Researcher: The target is the ribonuclease VapC from Saprospirales, with this sequence: MKRIVLDTNAYAALTKGEIAIKGVIENADQVILPVFVLAELLFGFKNGSQEQANTVLLDNFIQLPGVSVYHSTNETAQIYADLAFELKQIGKPTPSNDIWIAACAIETGSVIITYDRHFLNIAKARIWQELR

The starting binder is a nanobody: QVQLQESGGGLVQAGGSLRLSCAASGSVRVINVADWDRQAPGKQRELVATIFRNGNTNYADSVKGRFTISRDNAKNTVYLQMNSLKPEDTAVYYCNAVVYTRSGSTGEYWGQGTQVTVSS

Structure prediction before any mutation:
Amino acid sequence: MKRIVLDTNAYAALTKGEIAIKGVIENADQVILPVFVLAELLFGFKNGSQEQANTVLLDNFIQLPGVSVYHSTNETAQIYADLAFELKQIGKPTPSNDIWIAACAIETGSVIITYDRHFLNIAKARIWQELR
Amino acid sequence: QVQLQESGGGLVQAGGSLRLSCAASGSVRVINVADWDRQAPGKQRELVATIFRNGNTNYADSVKGRFTISRDNAKNTVYLQMNSLKPEDTAVYYCNAVVYTRSGSTGEYWGQGTQVTVSS
Repeated sequence: MKRIVLDTNAYAALTKGEIAIKGVIENADQVILPVFVLAELLFGFKNGSQEQANTVLLDNFIQLPGVSVYHSTNETAQIYADLAFELKQIGKPTPSNDIWIAACAIETGSVIITYDRHFLNIAKARIWQELR
Repeated sequence: QVQLQESGGGLVQAGGSLRLSCAASGSVRVINVADWDRQAPGKQRELVATIFRNGNTNYADSVKGRFTISRDNAKNTVYLQMNSLKPEDTAVYYCNAVVYTRSGSTGEYWGQGTQVTVSS
């Protein structure tokens, strides 16, 4: 996969040493962290006992070649609105941050790397085949 | 179905310029992202340039300042302007795109490639 978006649970799996995630990240040309994933990770670190160590680990990861944080734009908001409406229409309401993550992935043409199966309800999104 | 067709390759002297084109045809609604890749003989494929849906771009360090990627959404076409060409730029150049189709799906597509040869 040329370009991937990491969901929060995919980054967590990486830090636990899960081999499938390591392989996906190592084979990607570009690894994108939506700013919303960054926010969820940082909040989780504040709730835990290892905030400084986890923040340093995340910062080191972001500084790796090919890894970047993706900032949202007005176009991201338009994609978000379309996704949220479509999910509501099919009776599958989804947490706001997950819709933002999907919007970022669609805008960047990335495959979403996640363990959260409700991303499979988003027909426009490209989802990691291991999830299916 | 979507098809990508590259054009504009050829033989050029070192220091010269070429402009590559990648035209997307078929069931194209939006090109979400497009890349130019290149592969020289005996080397791995290299990502050269990227243009995103919002117009943001990225370049390999080896081509920064010499190559410019651009897009014309009305024509569903992506361009690579290559200036100050060097013999080490000799490669087959491939267009790659992730396209949102008129059928409502998203797919990744590759062109067949165009040869660029830079002579000293």

Where does it sit?

Modeller: Against the target's Lys2 and Arg3, the stretch from Ile106 to Gly109, and Lys124 and Arg126. The nanobody's Asp35 forms salt bridges with target Lys2 and Arg3, its Asp37 with Lys2, and its Glu108 with Arg126. Numbering is sequential along each chain, with no antibody scheme. Every structure and binding outcome here is computed rather than measured.

Researcher: What happens on changing the nanobody's Asn58 to Asp, in CDR2?

Modeller: Predicted binding is improved, and this design becomes the current lead. Asn58 only grazes target Gln30, while Asp58 grazes Gln30 and Gly66. Such light contacts do not explain the gain.

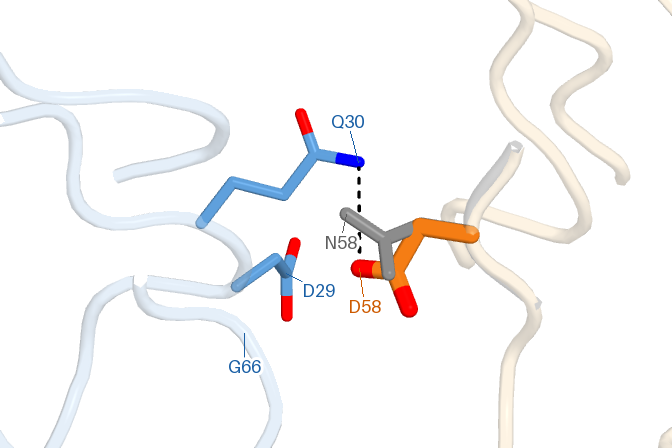
Asn58 to Asp near target Asp29, Gln30 and Gly66, with the old side chain gray, the new one orange and target residues blue. Each close-up shows one of several predicted models, with close polar atoms joined by dashes; the discussion ignores those that don't recur across predictions.

Researcher: Building on that, what about Thr106 to Ser in CDR3?

Modeller: The predicted effect is negative. The binder's threonine rests against target Ile79 and Ile106, whereas serine merely brushes target Lys124. Serine lacks threonine's methyl group, which probably suits that hydrophobic patch.

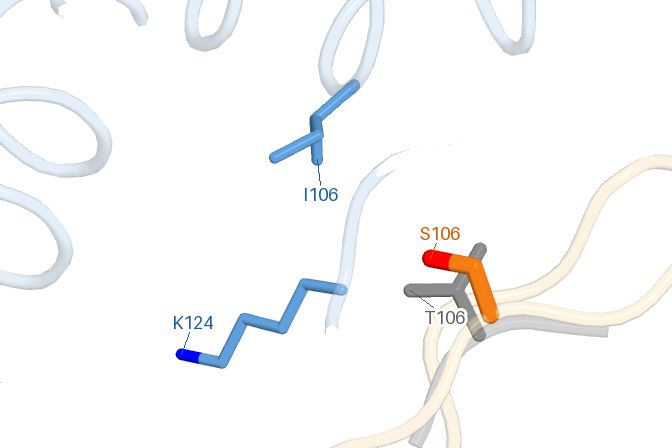
Binder Thr106 to Ser, with target Ile106 and Lys124.

Researcher: And Thr50 to Val in CDR2, together with Asn96 to Ala in CDR3?

Modeller: Predicted binding is reduced. In the current lead, Thr50 hydrogen-bonds to target Gln30, and Asn96 to target Lys2. The nonpolar replacements cannot make those bonds and keep only faint contact. That plausibly explains the loss, though their separate effects are unknown.

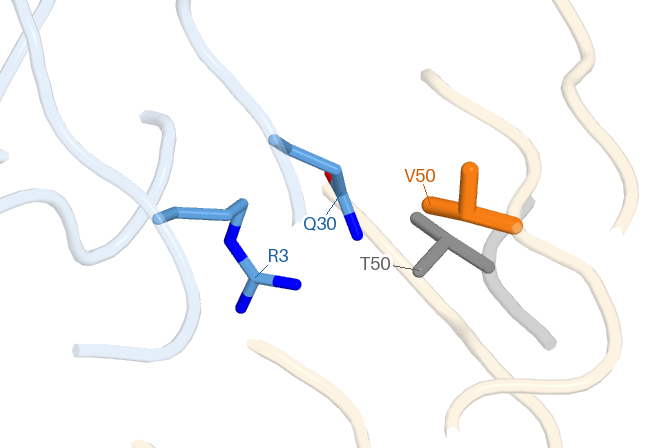
Thr50 to Val, with target Arg3 and Gln30.

Researcher: What does Asn96 to Asp do alone?

Modeller: It has a strongly negative predicted effect. Asn96 hydrogen-bonds to target Lys2, but with aspartate the nanobody cannot be placed reliably. An acid beside a lysine sounds attractive, yet the binder's Asp35 and Asp37 are already nearby, so more negative charge may crowd them.

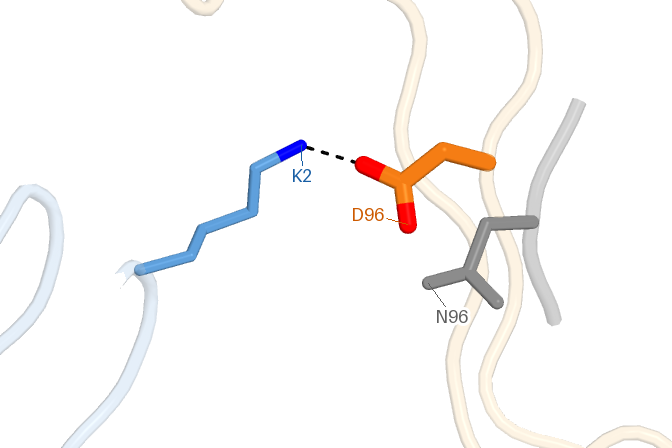
Asn96 to Asp, with target Lys2.

Researcher: How about Asp35 to Glu, in CDR1?

Modeller: Predicted binding is greatly reduced. Aspartate bridges target Lys2 and Arg3, while the glutamate design has no dependable bound arrangement. The charge is the same, so the extra methylene probably puts the carboxylate out of position.

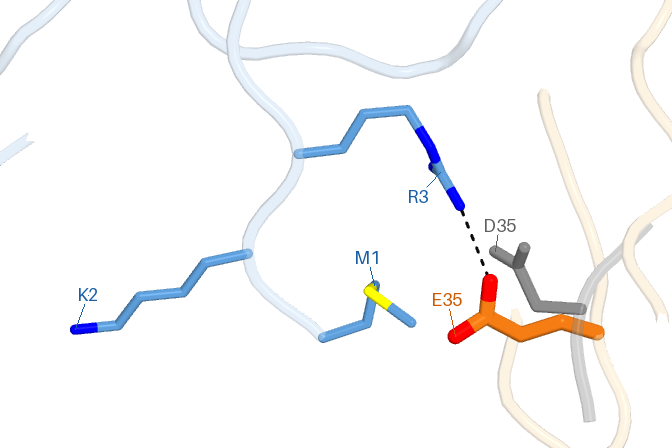
Asp35 to Glu, with target Met1, Lys2 and Arg3.

Researcher: Back in CDR3, what about Thr106 to Arg?

Modeller: Predicted binding is reduced. Like serine, arginine gives up the packing against target Ile79 and Ile106 and only skims Lys124. With both a smaller and a longer side chain faring worse, threonine's compact, branched shape seems to fit here.

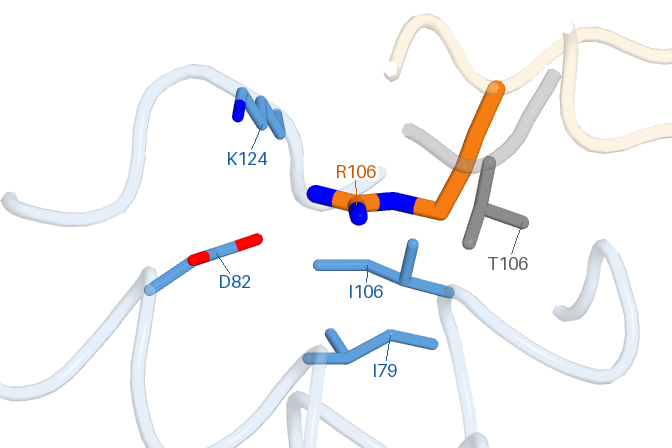
Binder Thr106 to Arg, with target Ile79, Asp82, Ile106 and Lys124.

Researcher: What comes of Thr50 to Gln?

Modeller: The predicted effect is strongly negative. Threonine lies against target Gln30 and hydrogen-bonds to it, but glutamine yields no convincing complex. Glutamine can also form hydrogen bonds, so its greater length is the likelier problem.

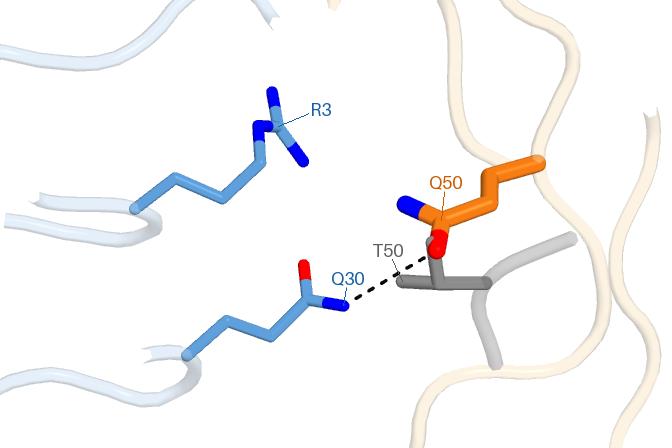
Thr50 to Gln, with target Arg3 and Gln30.

Researcher: And Arg29 to His, in CDR1?

Modeller: Predicted binding is essentially unchanged, so the current lead keeps arginine. Neither side chain has lasting contact with the target, which probably explains the tolerance. Contacts elsewhere come and go without a clear net effect.

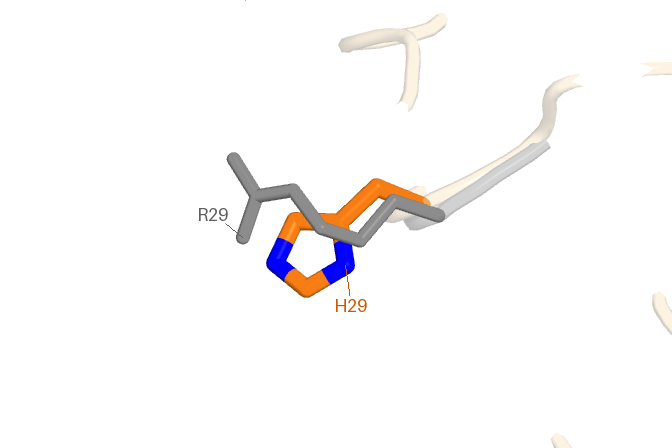
Arg29 to His, with no target residue close enough to draw.

Researcher: What about Phe52 to Met, in CDR2?

Modeller: The predicted effect is about neutral, and phenylalanine stays. It lies against target Ile32, whereas methionine meets target Thr108 as the nanobody shifts. The binder's Thr50 also switches its hydrogen bond from target Gln30 to Arg3. Another sizeable hydrophobic side chain appears acceptable, given some rearrangement.

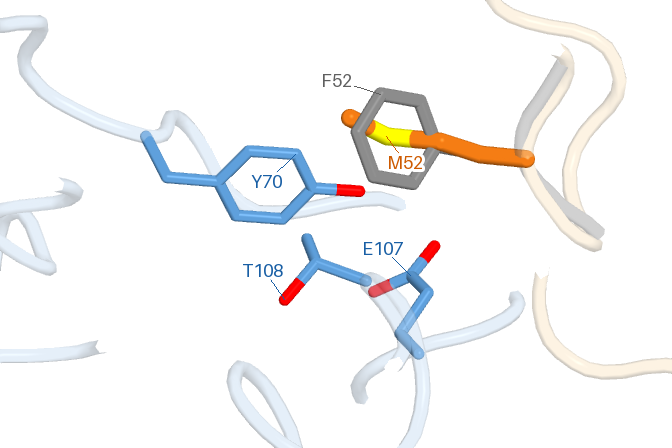
Phe52 to Met, with target Tyr70, Glu107 and Thr108.

Researcher: How does Asp35 to Tyr fare?

Modeller: Predicted binding is sharply reduced, and no trustworthy placement emerges. Tyrosine cannot reproduce the salt bridges to target Lys2 and Arg3, and its ring may be too bulky for the space.

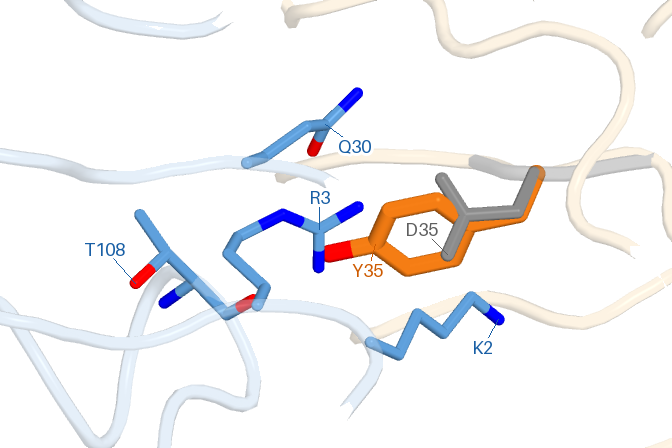
Asp35 to Tyr, laid onto the earlier pose, with target Lys2, Arg3, Gln30 and Thr108.

Researcher: And Phe52 to Glu?

Modeller: That has a large negative predicted effect. Phenylalanine covers target Ile32, while the glutamate design has no well-defined position. Since methionine is tolerated, the likely cost is putting a charge against a hydrophobic surface.

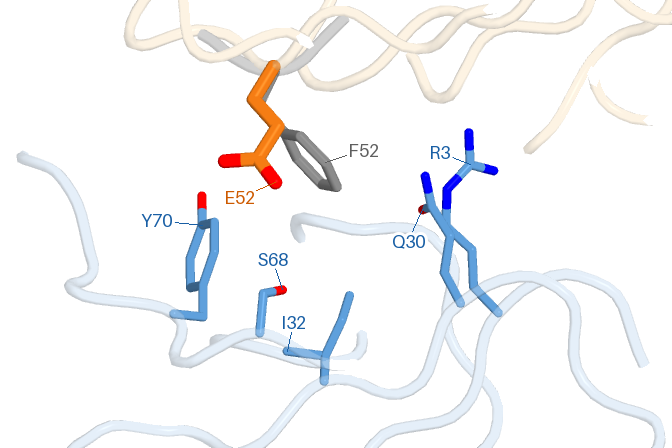
Phe52 to Glu, with target Arg3, Gln30, Ile32, Ser68 and Tyr70.

Researcher: What about Val33 to Thr in CDR1, combined with Glu108 to Tyr in CDR3?

Modeller: Predicted binding is improved, and both replacements pass into the current lead. Threonine, similar in shape to valine, keeps the packing against target Thr108 and adds a hydrogen bond to the backbone of target Glu107. The binder's Glu108 had a salt bridge with target Arg126, while its Tyr108 finds no consistent partner.

Elsewhere, binder Thr50 gains a hydrogen bond to target Arg3, and binder Asn54 one to the backbone of target His71, though binder Arg53 loses its salt bridge with target Glu75. The new hydrogen bonds may outweigh the losses, but neither replacement can be credited alone.

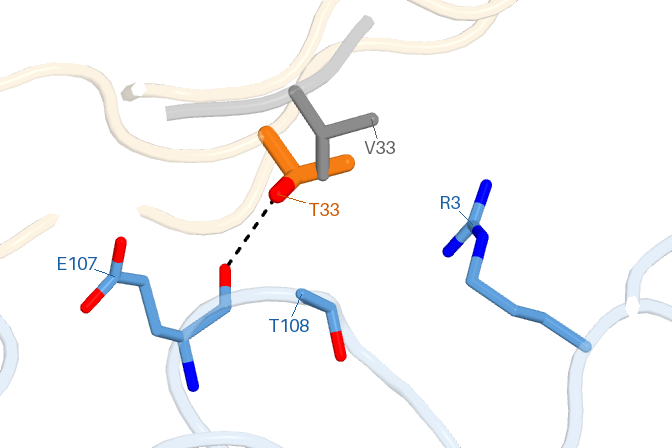
Val33 to Thr, with target Arg3, Glu107 and Thr108.

Researcher: From that design, what does Asp35 to Leu do?

Modeller: Predicted binding is greatly reduced. Leucine has no charge to pair with target Lys2 and Arg3, and the modelled complex becomes uncertain. Taken with glutamate and tyrosine, this suggests the position needs both aspartate's charge and its short reach.

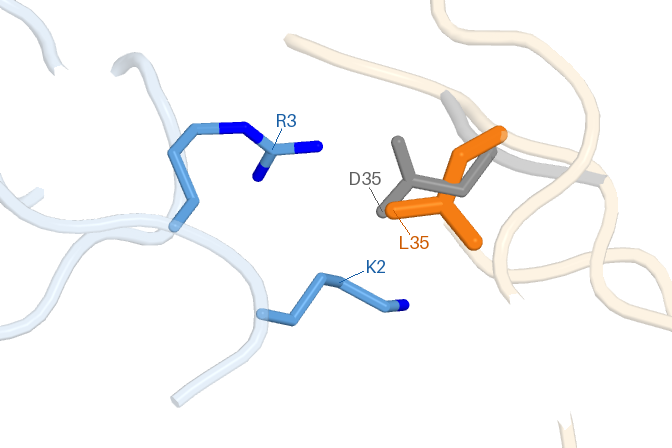
Asp35 to Leu, laid onto the earlier pose, with target Lys2 and Arg3.

Researcher: And Thr50 to Ala with Asn96 to Ser?

Modeller: Together their predicted effect is strongly negative. In the current lead, Thr50 hydrogen-bonds to target Arg3 and Gln30, while Asn96 only brushes target Lys2. With the smaller pair, no reliable binding geometry appears. Losing threonine's hydroxyl could contribute, but this design does not separate the replacements.

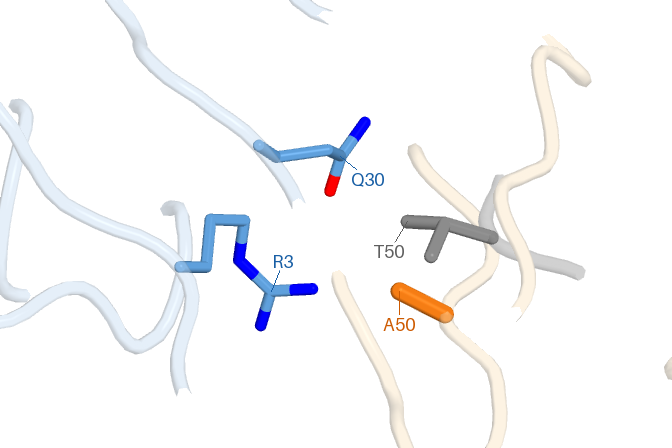
Thr50 to Ala, with target Arg3 and Gln30.

Researcher: What about Tyr100 to Arg, in CDR3?

Modeller: Predicted binding is greatly improved, making this the current lead. Tyrosine hydrogen-bonds to target Asp82. Arginine instead forms a salt bridge with target Glu75 and lies along Gln78. Its long, positively charged side chain seems well matched to this acidic helical surface.

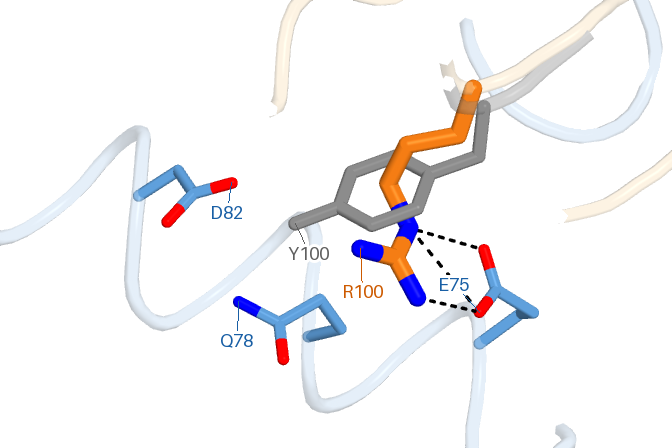
Tyr100 to Arg, with target Glu75, Gln78 and Asp82.

Researcher: How about Thr33 to Asn with Arg100 to His?

Modeller: The predicted effect is strongly negative. Thr33 engages the target's Glu107 backbone and Thr108, and Arg100 its Glu75 and Gln78, but the new design cannot be positioned with confidence. Histidine is shorter than arginine and mostly uncharged, and asparagine differs from threonine in shape. Either or both could be responsible.

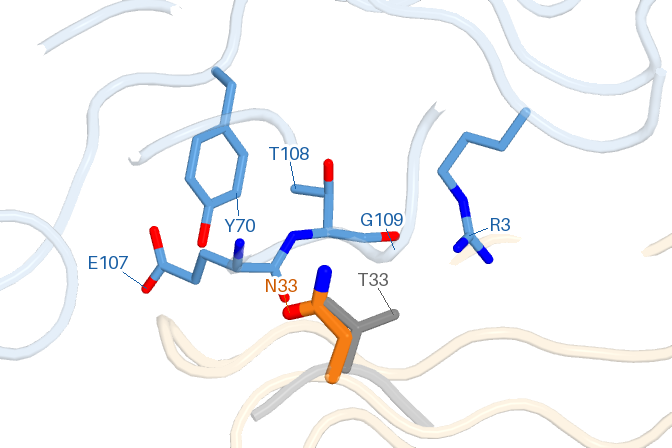
Thr33 to Asn, with target Arg3, Tyr70, Glu107, Thr108 and Gly109.

Researcher: Which design is best overall?

Modeller: The one carrying Asn58 to Asp, Val33 to Thr, Glu108 to Tyr and Tyr100 to Arg: QVQLQESGGGLVQAGGSLRLSCAASGSVRVINTADWDRQAPGKQRELVATIFRNGNTDYADSVKGRFTISRDNAKNTVYLQMNSLKPEDTAVYYCNAVVRTRSGSTGYYWGQGTQVTVSS

Its predicted binding is greatly improved over the start, and its interface is modelled with confidence. In this complex, binder Asp58 hydrogen-bonds to target Gln30, and binder Tyr108 to target Lys2. Neither bond is evident when those replacements first appear, so they are uncertain explanations for the gains.

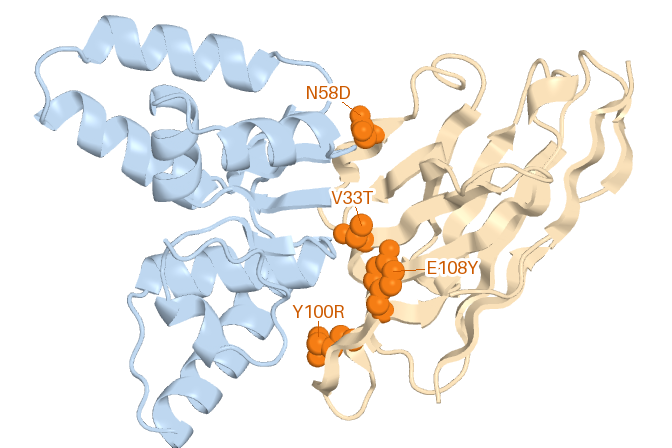
The whole final complex, with the target pale blue, the binder pale orange and side chains that differ from the start as orange spheres.

Researcher: So what does this target want from a binder?

Modeller: The predictions favor matching charges to separate patches. Target Lys2 and Arg3 call for aspartate at binder position 35, with Asp37 and a neutral Asn96 also meeting Lys2. Target Glu75 and Gln78 favor arginine at binder position 100.

They also favor compact threonines in the binder: at 50 for hydrogen bonds to target Arg3 and Gln30, at 106 for packing against target Ile106, and at 33 for the target's Glu107 backbone, though that gain comes jointly with binder Tyr108. Binder position 52 suits a hydrophobic side chain, phenylalanine or methionine, and 58 does better with aspartate than asparagine.

On these predictions, avoid lengthening or neutralizing the binder's Asp35, putting acids at 52 or 96, using glutamine at 50, or using serine or arginine at 106. Also avoid the paired replacements at 50 and 96, and asparagine at 33 with histidine at 100. Side-chain length and shape appear to matter here even when the charge matches.